The target was a transcriptional regulator, or possibly one domain of it. Its site was a largely helical surface, with a nonpolar patch bordered by acidic and basic side chains. All structures and binding outcomes described here were computed, and none came from an experiment.

Target sequence: MCVQSDIYTNKRNKKQKKRSKKKMKKETLKQLEIETKACKHYAERAREKAKEGNISAAIDLLDIAQTAKTCADRAHEELWKVTNGKLNDKEFKTFAEAETLNAAIQKAYQAIKAARK

Starting minibinder, 87 residues: SVQANIESIFEAFAGATSPAVLQKAKKIADRRADDLAEEIKSKGLTEEAREFIESLIEEAESLRGTKVSNEVIDAIIEFLQKILSLL

The two are predicted to dock like this:
């Protein structure tokens, strides 16, 4: 049995795993940023359309905001797993922004509800 | 109004920076195109609406090479072309 071969294989696997984990963190963080911005954008536009009295447009935009939130929630959960809950400053900022999405959705929903009165 | 409803669909595309969000916006637009074509025909506005929609397609094409992504421009044109096909 070749001990040298096992050591060499183990080093290569660790380097591959480290690069793959770094890439996954970068991609997941980018996805979280994109979906968080989209959710806030569409929720705000839905709220604005409701205030203008265009209820059908507001409902459509809120639907899109909720789709973006679903995607953001997946990325949020995955980033938490990949980081083992130990976030750097950039990741922490992005997490904090993502935690405002429910409030954004609720503001749009309430604006629609008020416009229907 | 037909114009206001078309403009609201443009709003659905305005923030479509991810594939999932763009696909959702396209699904909404596809459904609304059916509704709009029905409204246009029921109001007897077919020729006026055709001319207006054709001008919007030209305007959307003029956005190529700007900040607006080609994917968003293509989706807007597809929506407008679907309305035309149903008239």
């Amino acid at each position: 049995m070749c001990v040298q071969s096992d050591i060499y294989t183990n080093k290569r696997n660790k380097k591959q795993k480290k690069r793959s984990k770094k890439k996954m963190k970068k991609e997941t963080l980018k996805q979280l940023e994109i979906e968080t911005k989209a959710c806030k954008h569409y929720a705000e536009r839905a709220r604005e359309k409701a205030k203008e009295g265009n209820i059908s447009a507001a409902i459509d935009l809120l639907d899109i905001a909720q789709t973006a939130k679903t995607c953001a929630d997946r990325a949020h959960e995955e980033l938490w797993k990949v980081t083992n809950g130990k976030l750097n400053d950039k990741e922490f900022k992005t997490f904090a922004e993502a935690e405002t999405l429910n409030a954004a959705i609720q503001k749009a929903y309430q604006a629609i509800k008020a416009a229907r009165k | 109004s037909v114009q206001a409803n078309i403009e609201s669909i443009f709003e659905a595309f305005a923030g479509a920076t991810s594939p999932a969000v763009l696909q959702k916006a396209k699904k909404i637009a596809d459904r609304r195109a059916d509704d709009l074509a029905e409204e246009i025909k029921s109001k007897g506005l077919t020729e006026e609406a055709r001319e207006f929609i054709e001008s919007l397609i030209e305007e959307a094409e003029s956005l190529r090479g700007t900040k607006v992504s080609n994917e968003v421009i293509d989706a807007i044109i597809e929506f407008l072309q679907k309305i035309l096909s149903l008239l």

In the starting model, binder V21, K24 and I28 on helix 2 covered target Y42, I64, T67 and A68. Binder E11, K24 and R32 formed salt bridges with target R45, D63 and D60, respectively. Each round made swaps in the parent, the best design up to that point.

## Round 1: I28Y and R31Q

With I28Y and R31Q in helix 2, predicted affinity fell. The binder adopted a different pose, in which Y28 left target D60, hydrogen-bonded to target E35 and spread across the nonpolar patch. Binder Q31 settled against target Y42 and I64. The larger ring may not have fitted the original arrangement, though neither swap was isolated.

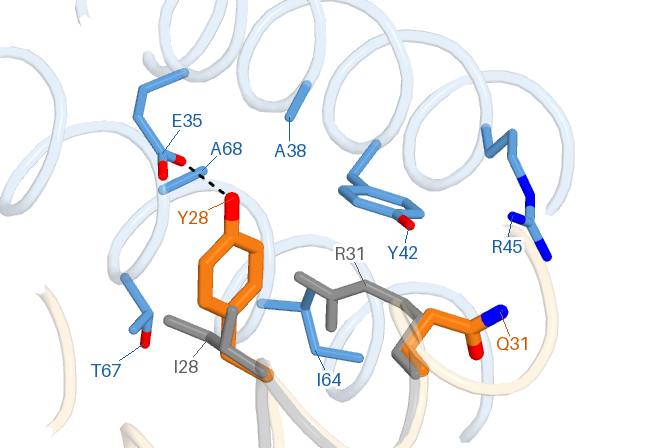
I28Y and R31Q near target E35, Y42 and I64, with the old binder overlaid on the new pose (old side chains gray, new orange, target blue). Dashes in these pictures mark polar contacts in a single prediction; the text counts only contacts that most of the models share.

## Round 2: S18M

S18M, in the loop between binder helices 1 and 2, was predicted to destabilize the complex. Serine's hydrogen bond to target E35 gave way to packing against Q31, I34 and E35. Although binder A14 gained a backbone hydrogen bond to target Y42, the lost hydroxyl apparently mattered more.

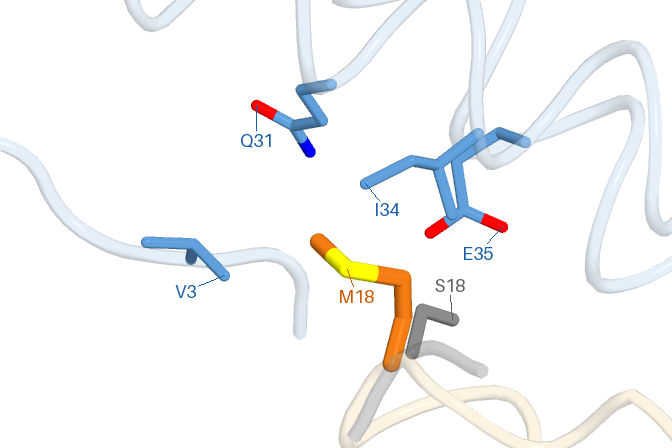
S18M beside target Q31, I34 and E35.

## Round 3: S18Y and R32I

Combining S18Y with R32I weakened predicted binding. Tyrosine, like methionine, traded the hydrogen bond to target E35 for packing. On helix 2, I32 could not keep the salt bridge to target D60, and binder E11 also lost touch with target K49. Either missing polar link could have contributed.

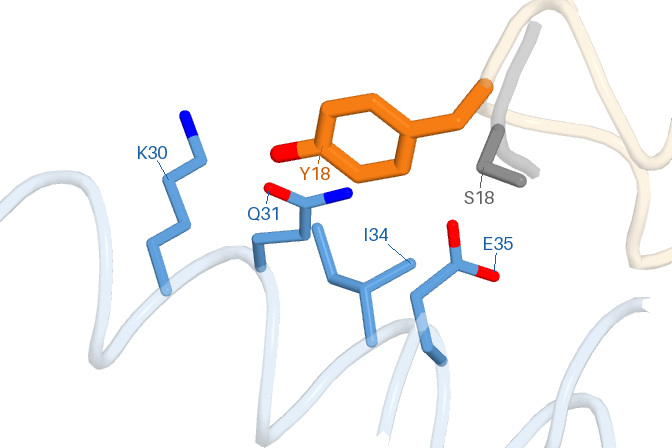
S18Y with target Q31, I34 and E35.

## Round 4: E11R and A12L

The helix 1 swaps E11R and A12L lowered predicted affinity. Binder L12 kept its backbone hydrogen bond to target Y42 and added contacts with D60, L61 and I64. Binder R11, however, replaced a salt bridge with a positive charge near target R45 and K49, and repulsion plausibly outweighed the added packing.

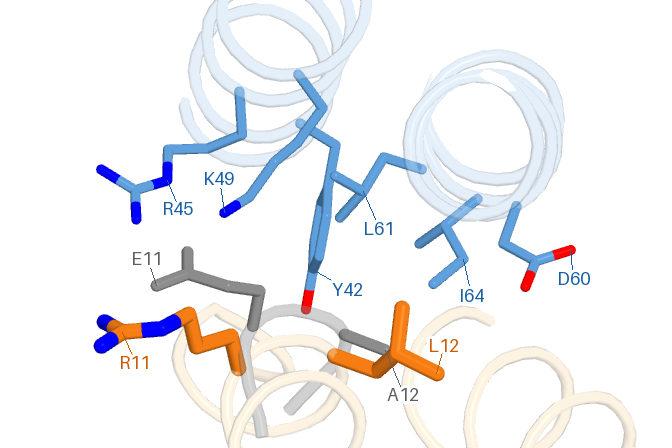
E11R and A12L among target Y42, R45, K49 and L61.

## Round 5: E11Q and A20G

Predicted binding was weaker with E11Q and A20G. Binder Q11 held target R45 by a hydrogen bond instead of a salt bridge and no longer rested on K49. Binder A14 gained a backbone hydrogen bond to target Y42. Position 20 only grazed the target before and after, but glycine may have loosened helix 2.

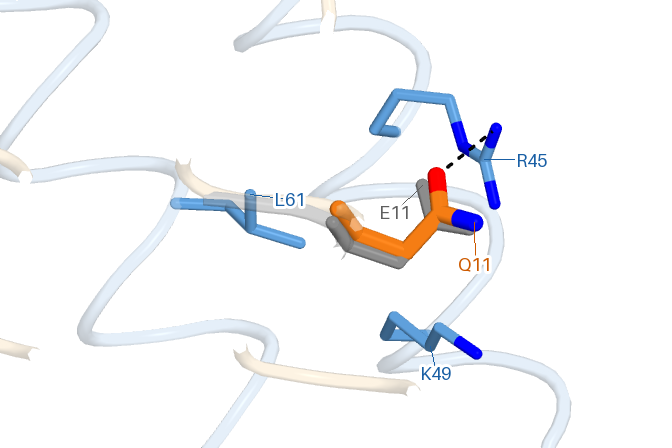
E11Q near target R45, K49 and L61.

## Round 6: T17K

The loop swap T17K raised predicted affinity, and this design became the parent. Threonine had brushed target I34 and A38, while lysine brushed only I34. These contacts did not explain the gain.

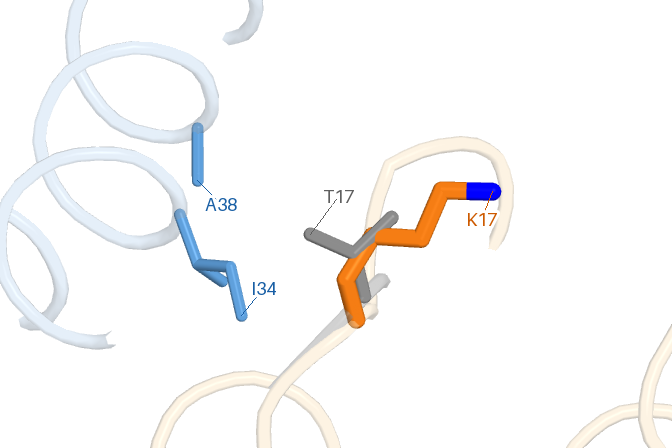
T17K beside target I34 and A38.

## Round 7: A20Y

A20Y in helix 2 was predicted to destabilize the complex. Alanine had made only glancing contact with target T67 and C71, whereas tyrosine lay against C71. The added contact brought no benefit, for reasons the model left unclear.

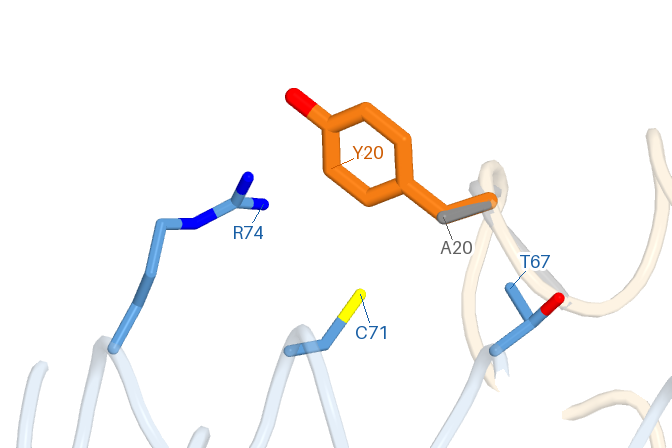
A20Y near target T67, C71 and R74.

## Round 8: K17A and K24D

Predicted affinity fell sharply with K17A and K24D. Binder K24 had lain along target D63, I64 and T67 while pairing its charge with D63. The short aspartate reached only T67, with a hydrogen bond, and its negative charge probably suited this acidic neighborhood poorly. K17A changed little in contacts but removed the lysine that had helped in round 6.

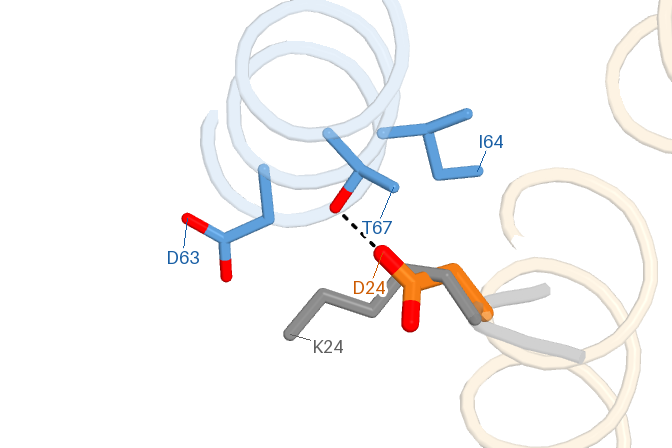
K24D with target D63, I64 and T67.

## Round 9: F13R and K24M

F13R with K24M made predicted binding much weaker. The binder could not be placed reliably, so its new contacts were unknown. Binder F13 had only skimmed target Y42. Methionine lacked the charge for a salt bridge to target D63, one possible cause.

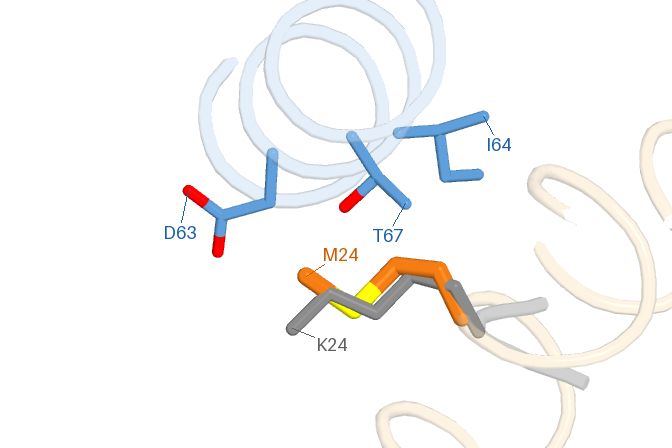
K24M and target D63, I64 and T67.

## Round 10: A16M and I28F

After A16M and I28F, predicted affinity dropped steeply. In the parent, the backbone of loop residue A16 hydrogen-bonded to target Y42, and binder I28 sat against target D60, D63 and I64. Larger side chains may have crowded these places, but the modelled arrangement was too uncertain to tell.

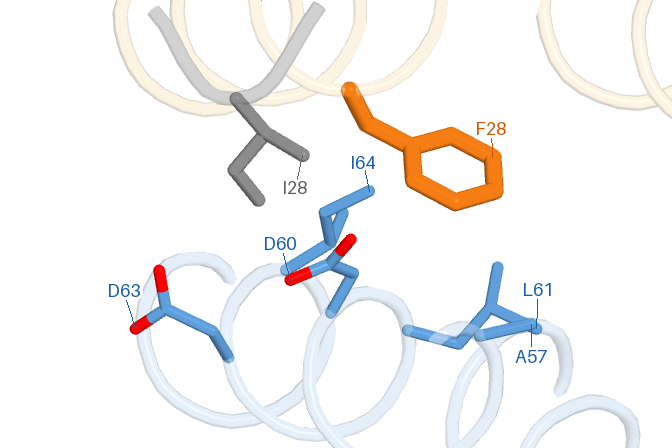
I28F and target D60, D63 and I64.

## Round 11: A12E and I28V

A12E and I28V were predicted to destabilize the complex greatly. Binder E12 retained the backbone hydrogen bond to target Y42 but set a carboxylate against nonpolar target L61, probably at a cost in desolvation. The smaller V28 kept target D60 and I64 and lost D63.

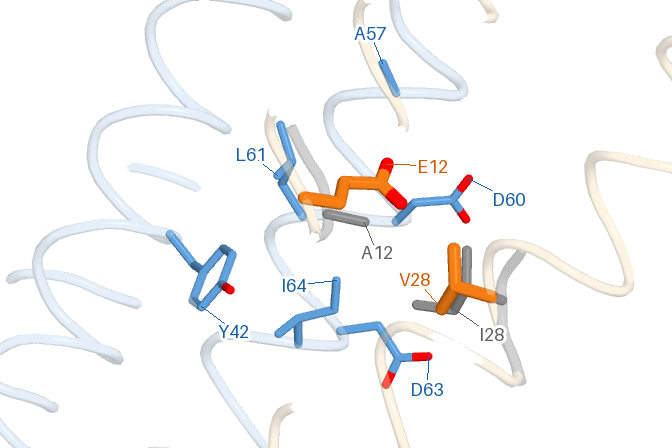
A12E and I28V among target Y42, D60, L61 and I64.

## Round 12: A20E and I28F

Pairing A20E with I28F left predicted binding far weaker. Yet binder E20 gained a salt bridge to target R74, binder F28 covered target A57, D60, L61 and I64, and binder E11 added a backbone hydrogen bond to target H41. The contacts did not account for the loss, although every design with a ring at position 28 had fared worse than its parent.

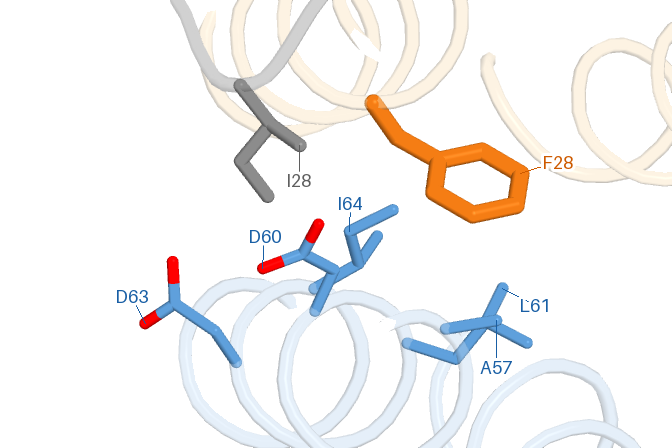
I28F near target A57, D60, L61 and I64.

## Round 13: F13R and A14Q

F13R and A14Q, late in helix 1, cut predicted affinity substantially. Binder R13 stayed marginal to target Y42, Q14 found no lasting partner, and binder A16 lost its backbone hydrogen bond to Y42. The swaps may have acted indirectly by shifting the adjoining loop.

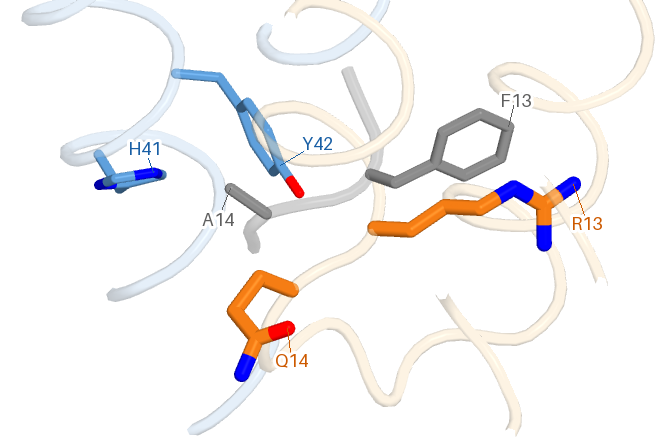
F13R and A14Q with target H41 and Y42.

## Round 14: E11Y and G15P

A large fall in predicted affinity followed E11Y and G15P. Binder Y11 scarcely reached target R45, giving up the salt bridge and the packing on K49 and L61. Binder P15 leaned on target H41 and Y42 without glycine's backbone hydrogen bond. Proline, which lacks an amide hydrogen, may also have distorted the end of helix 1.

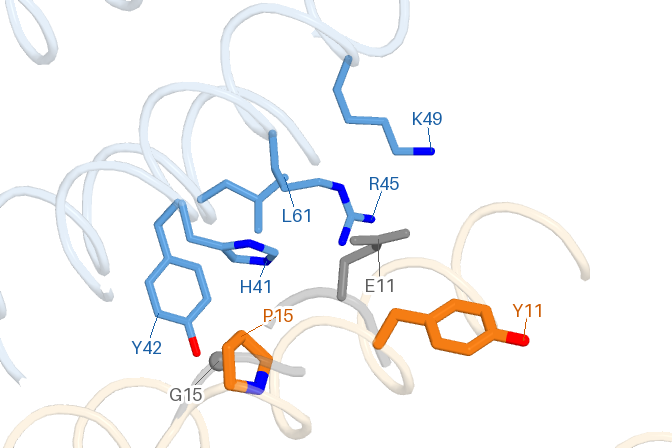
E11Y and G15P near target H41, Y42 and R45.

## Round 15: A12G and A14P

With A12G and A14P, predicted binding weakened. Neither new residue held a consistent contact, and binder positions 12 and 16 both lost their backbone hydrogen bonds to target Y42. Glycine and proline both disfavor helices, so helix 1 may have frayed.

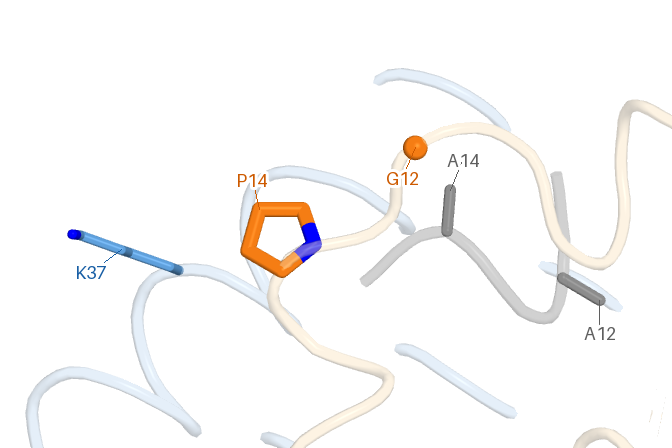
A12G and A14P with target K37, the old binder overlaid on the new pose.

## Round 16: E11I and P19E

E11I and P19E were predicted to stabilize the complex, and both joined T17K in the parent. Binder I11 packed against target R45 in place of the salt bridge, suggesting that nonpolar contact with the arginine could serve instead. Position 19 stayed off the interface, though glutamate might have suited the start of helix 2. The contributions could not be separated.

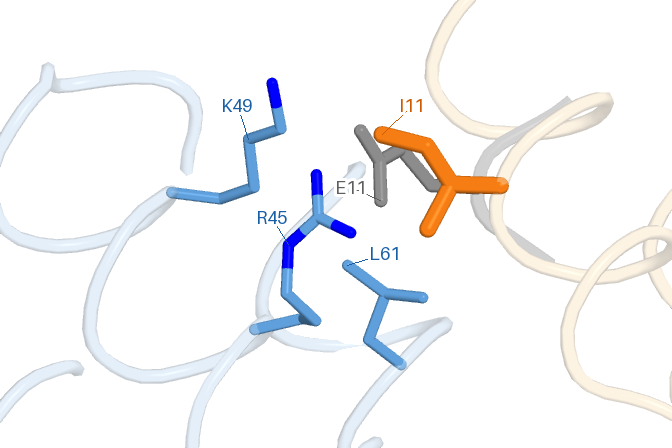
E11I beside target R45, K49 and L61.

## Round 17: G15A and A25I

Predicted affinity rose with G15A and A25I, and both were kept. Binder A15 exchanged a backbone hydrogen bond to target Y42 for packing on H41. Binder I25 rested on target I64, which alanine had hardly reached, and binder S8 gained a backbone hydrogen bond to target R45. A steadier helix 1, fuller nonpolar contact, or both may have helped.

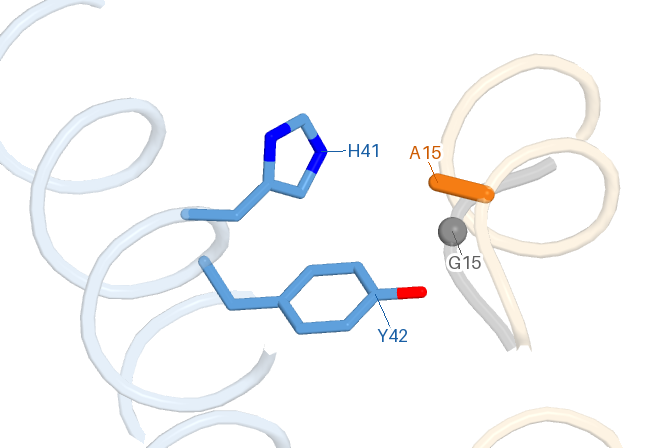
G15A next to target H41 and Y42.

## What the predictions favored

The best design carried E11I, G15A, T17K, P19E and A25I. Its interface was modelled with confidence, and its predicted binding was much stronger than that of the starting design.

Final sequence: SVQANIESIFIAFAAAKSEAVLQKIKKIADRRADDLAEEIKSKGLTEEAREFIESLIEEAESLRGTKVSNEVIDAIIEFLQKILSLL

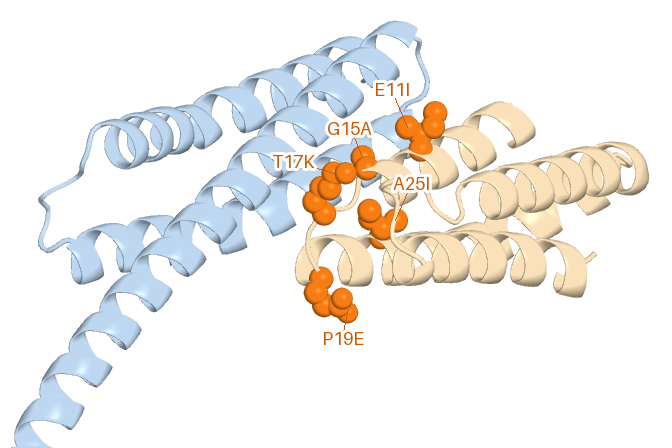
The final complex, with the target pale blue, the binder pale orange and side chains that differ from the start as orange spheres.

On binder helix 2, the predictions favored aliphatic side chains over the nonpolar patch: V21 on target Y42 and A68, and I25 and I28 on target I64. Positive charges complemented the acidic edge, with binder K24 meeting target D63, and binder R31 and R32 meeting target D60.

Along helix 1 and the loop, they favored isoleucine at 11 against target R45 and small residues nearby. Binder A12 and A16 made backbone hydrogen bonds to target Y42, and binder A15 touched target H41. Binder N5, S8 and S18 added hydrogen bonds to target N54, R45 and E35, respectively. Lysine was preferred at binder position 17 without an evident contact to explain it.

Bulky side chains at binder positions 18 and 20 lowered predicted affinity on their own. Paired swaps argued, less directly, against rings at 28, a positive charge at 11, an acid at 12, arginine at 13, proline at 14 or 15, and replacing K24. Extra contacts alone were a poor guide to stronger predicted binding.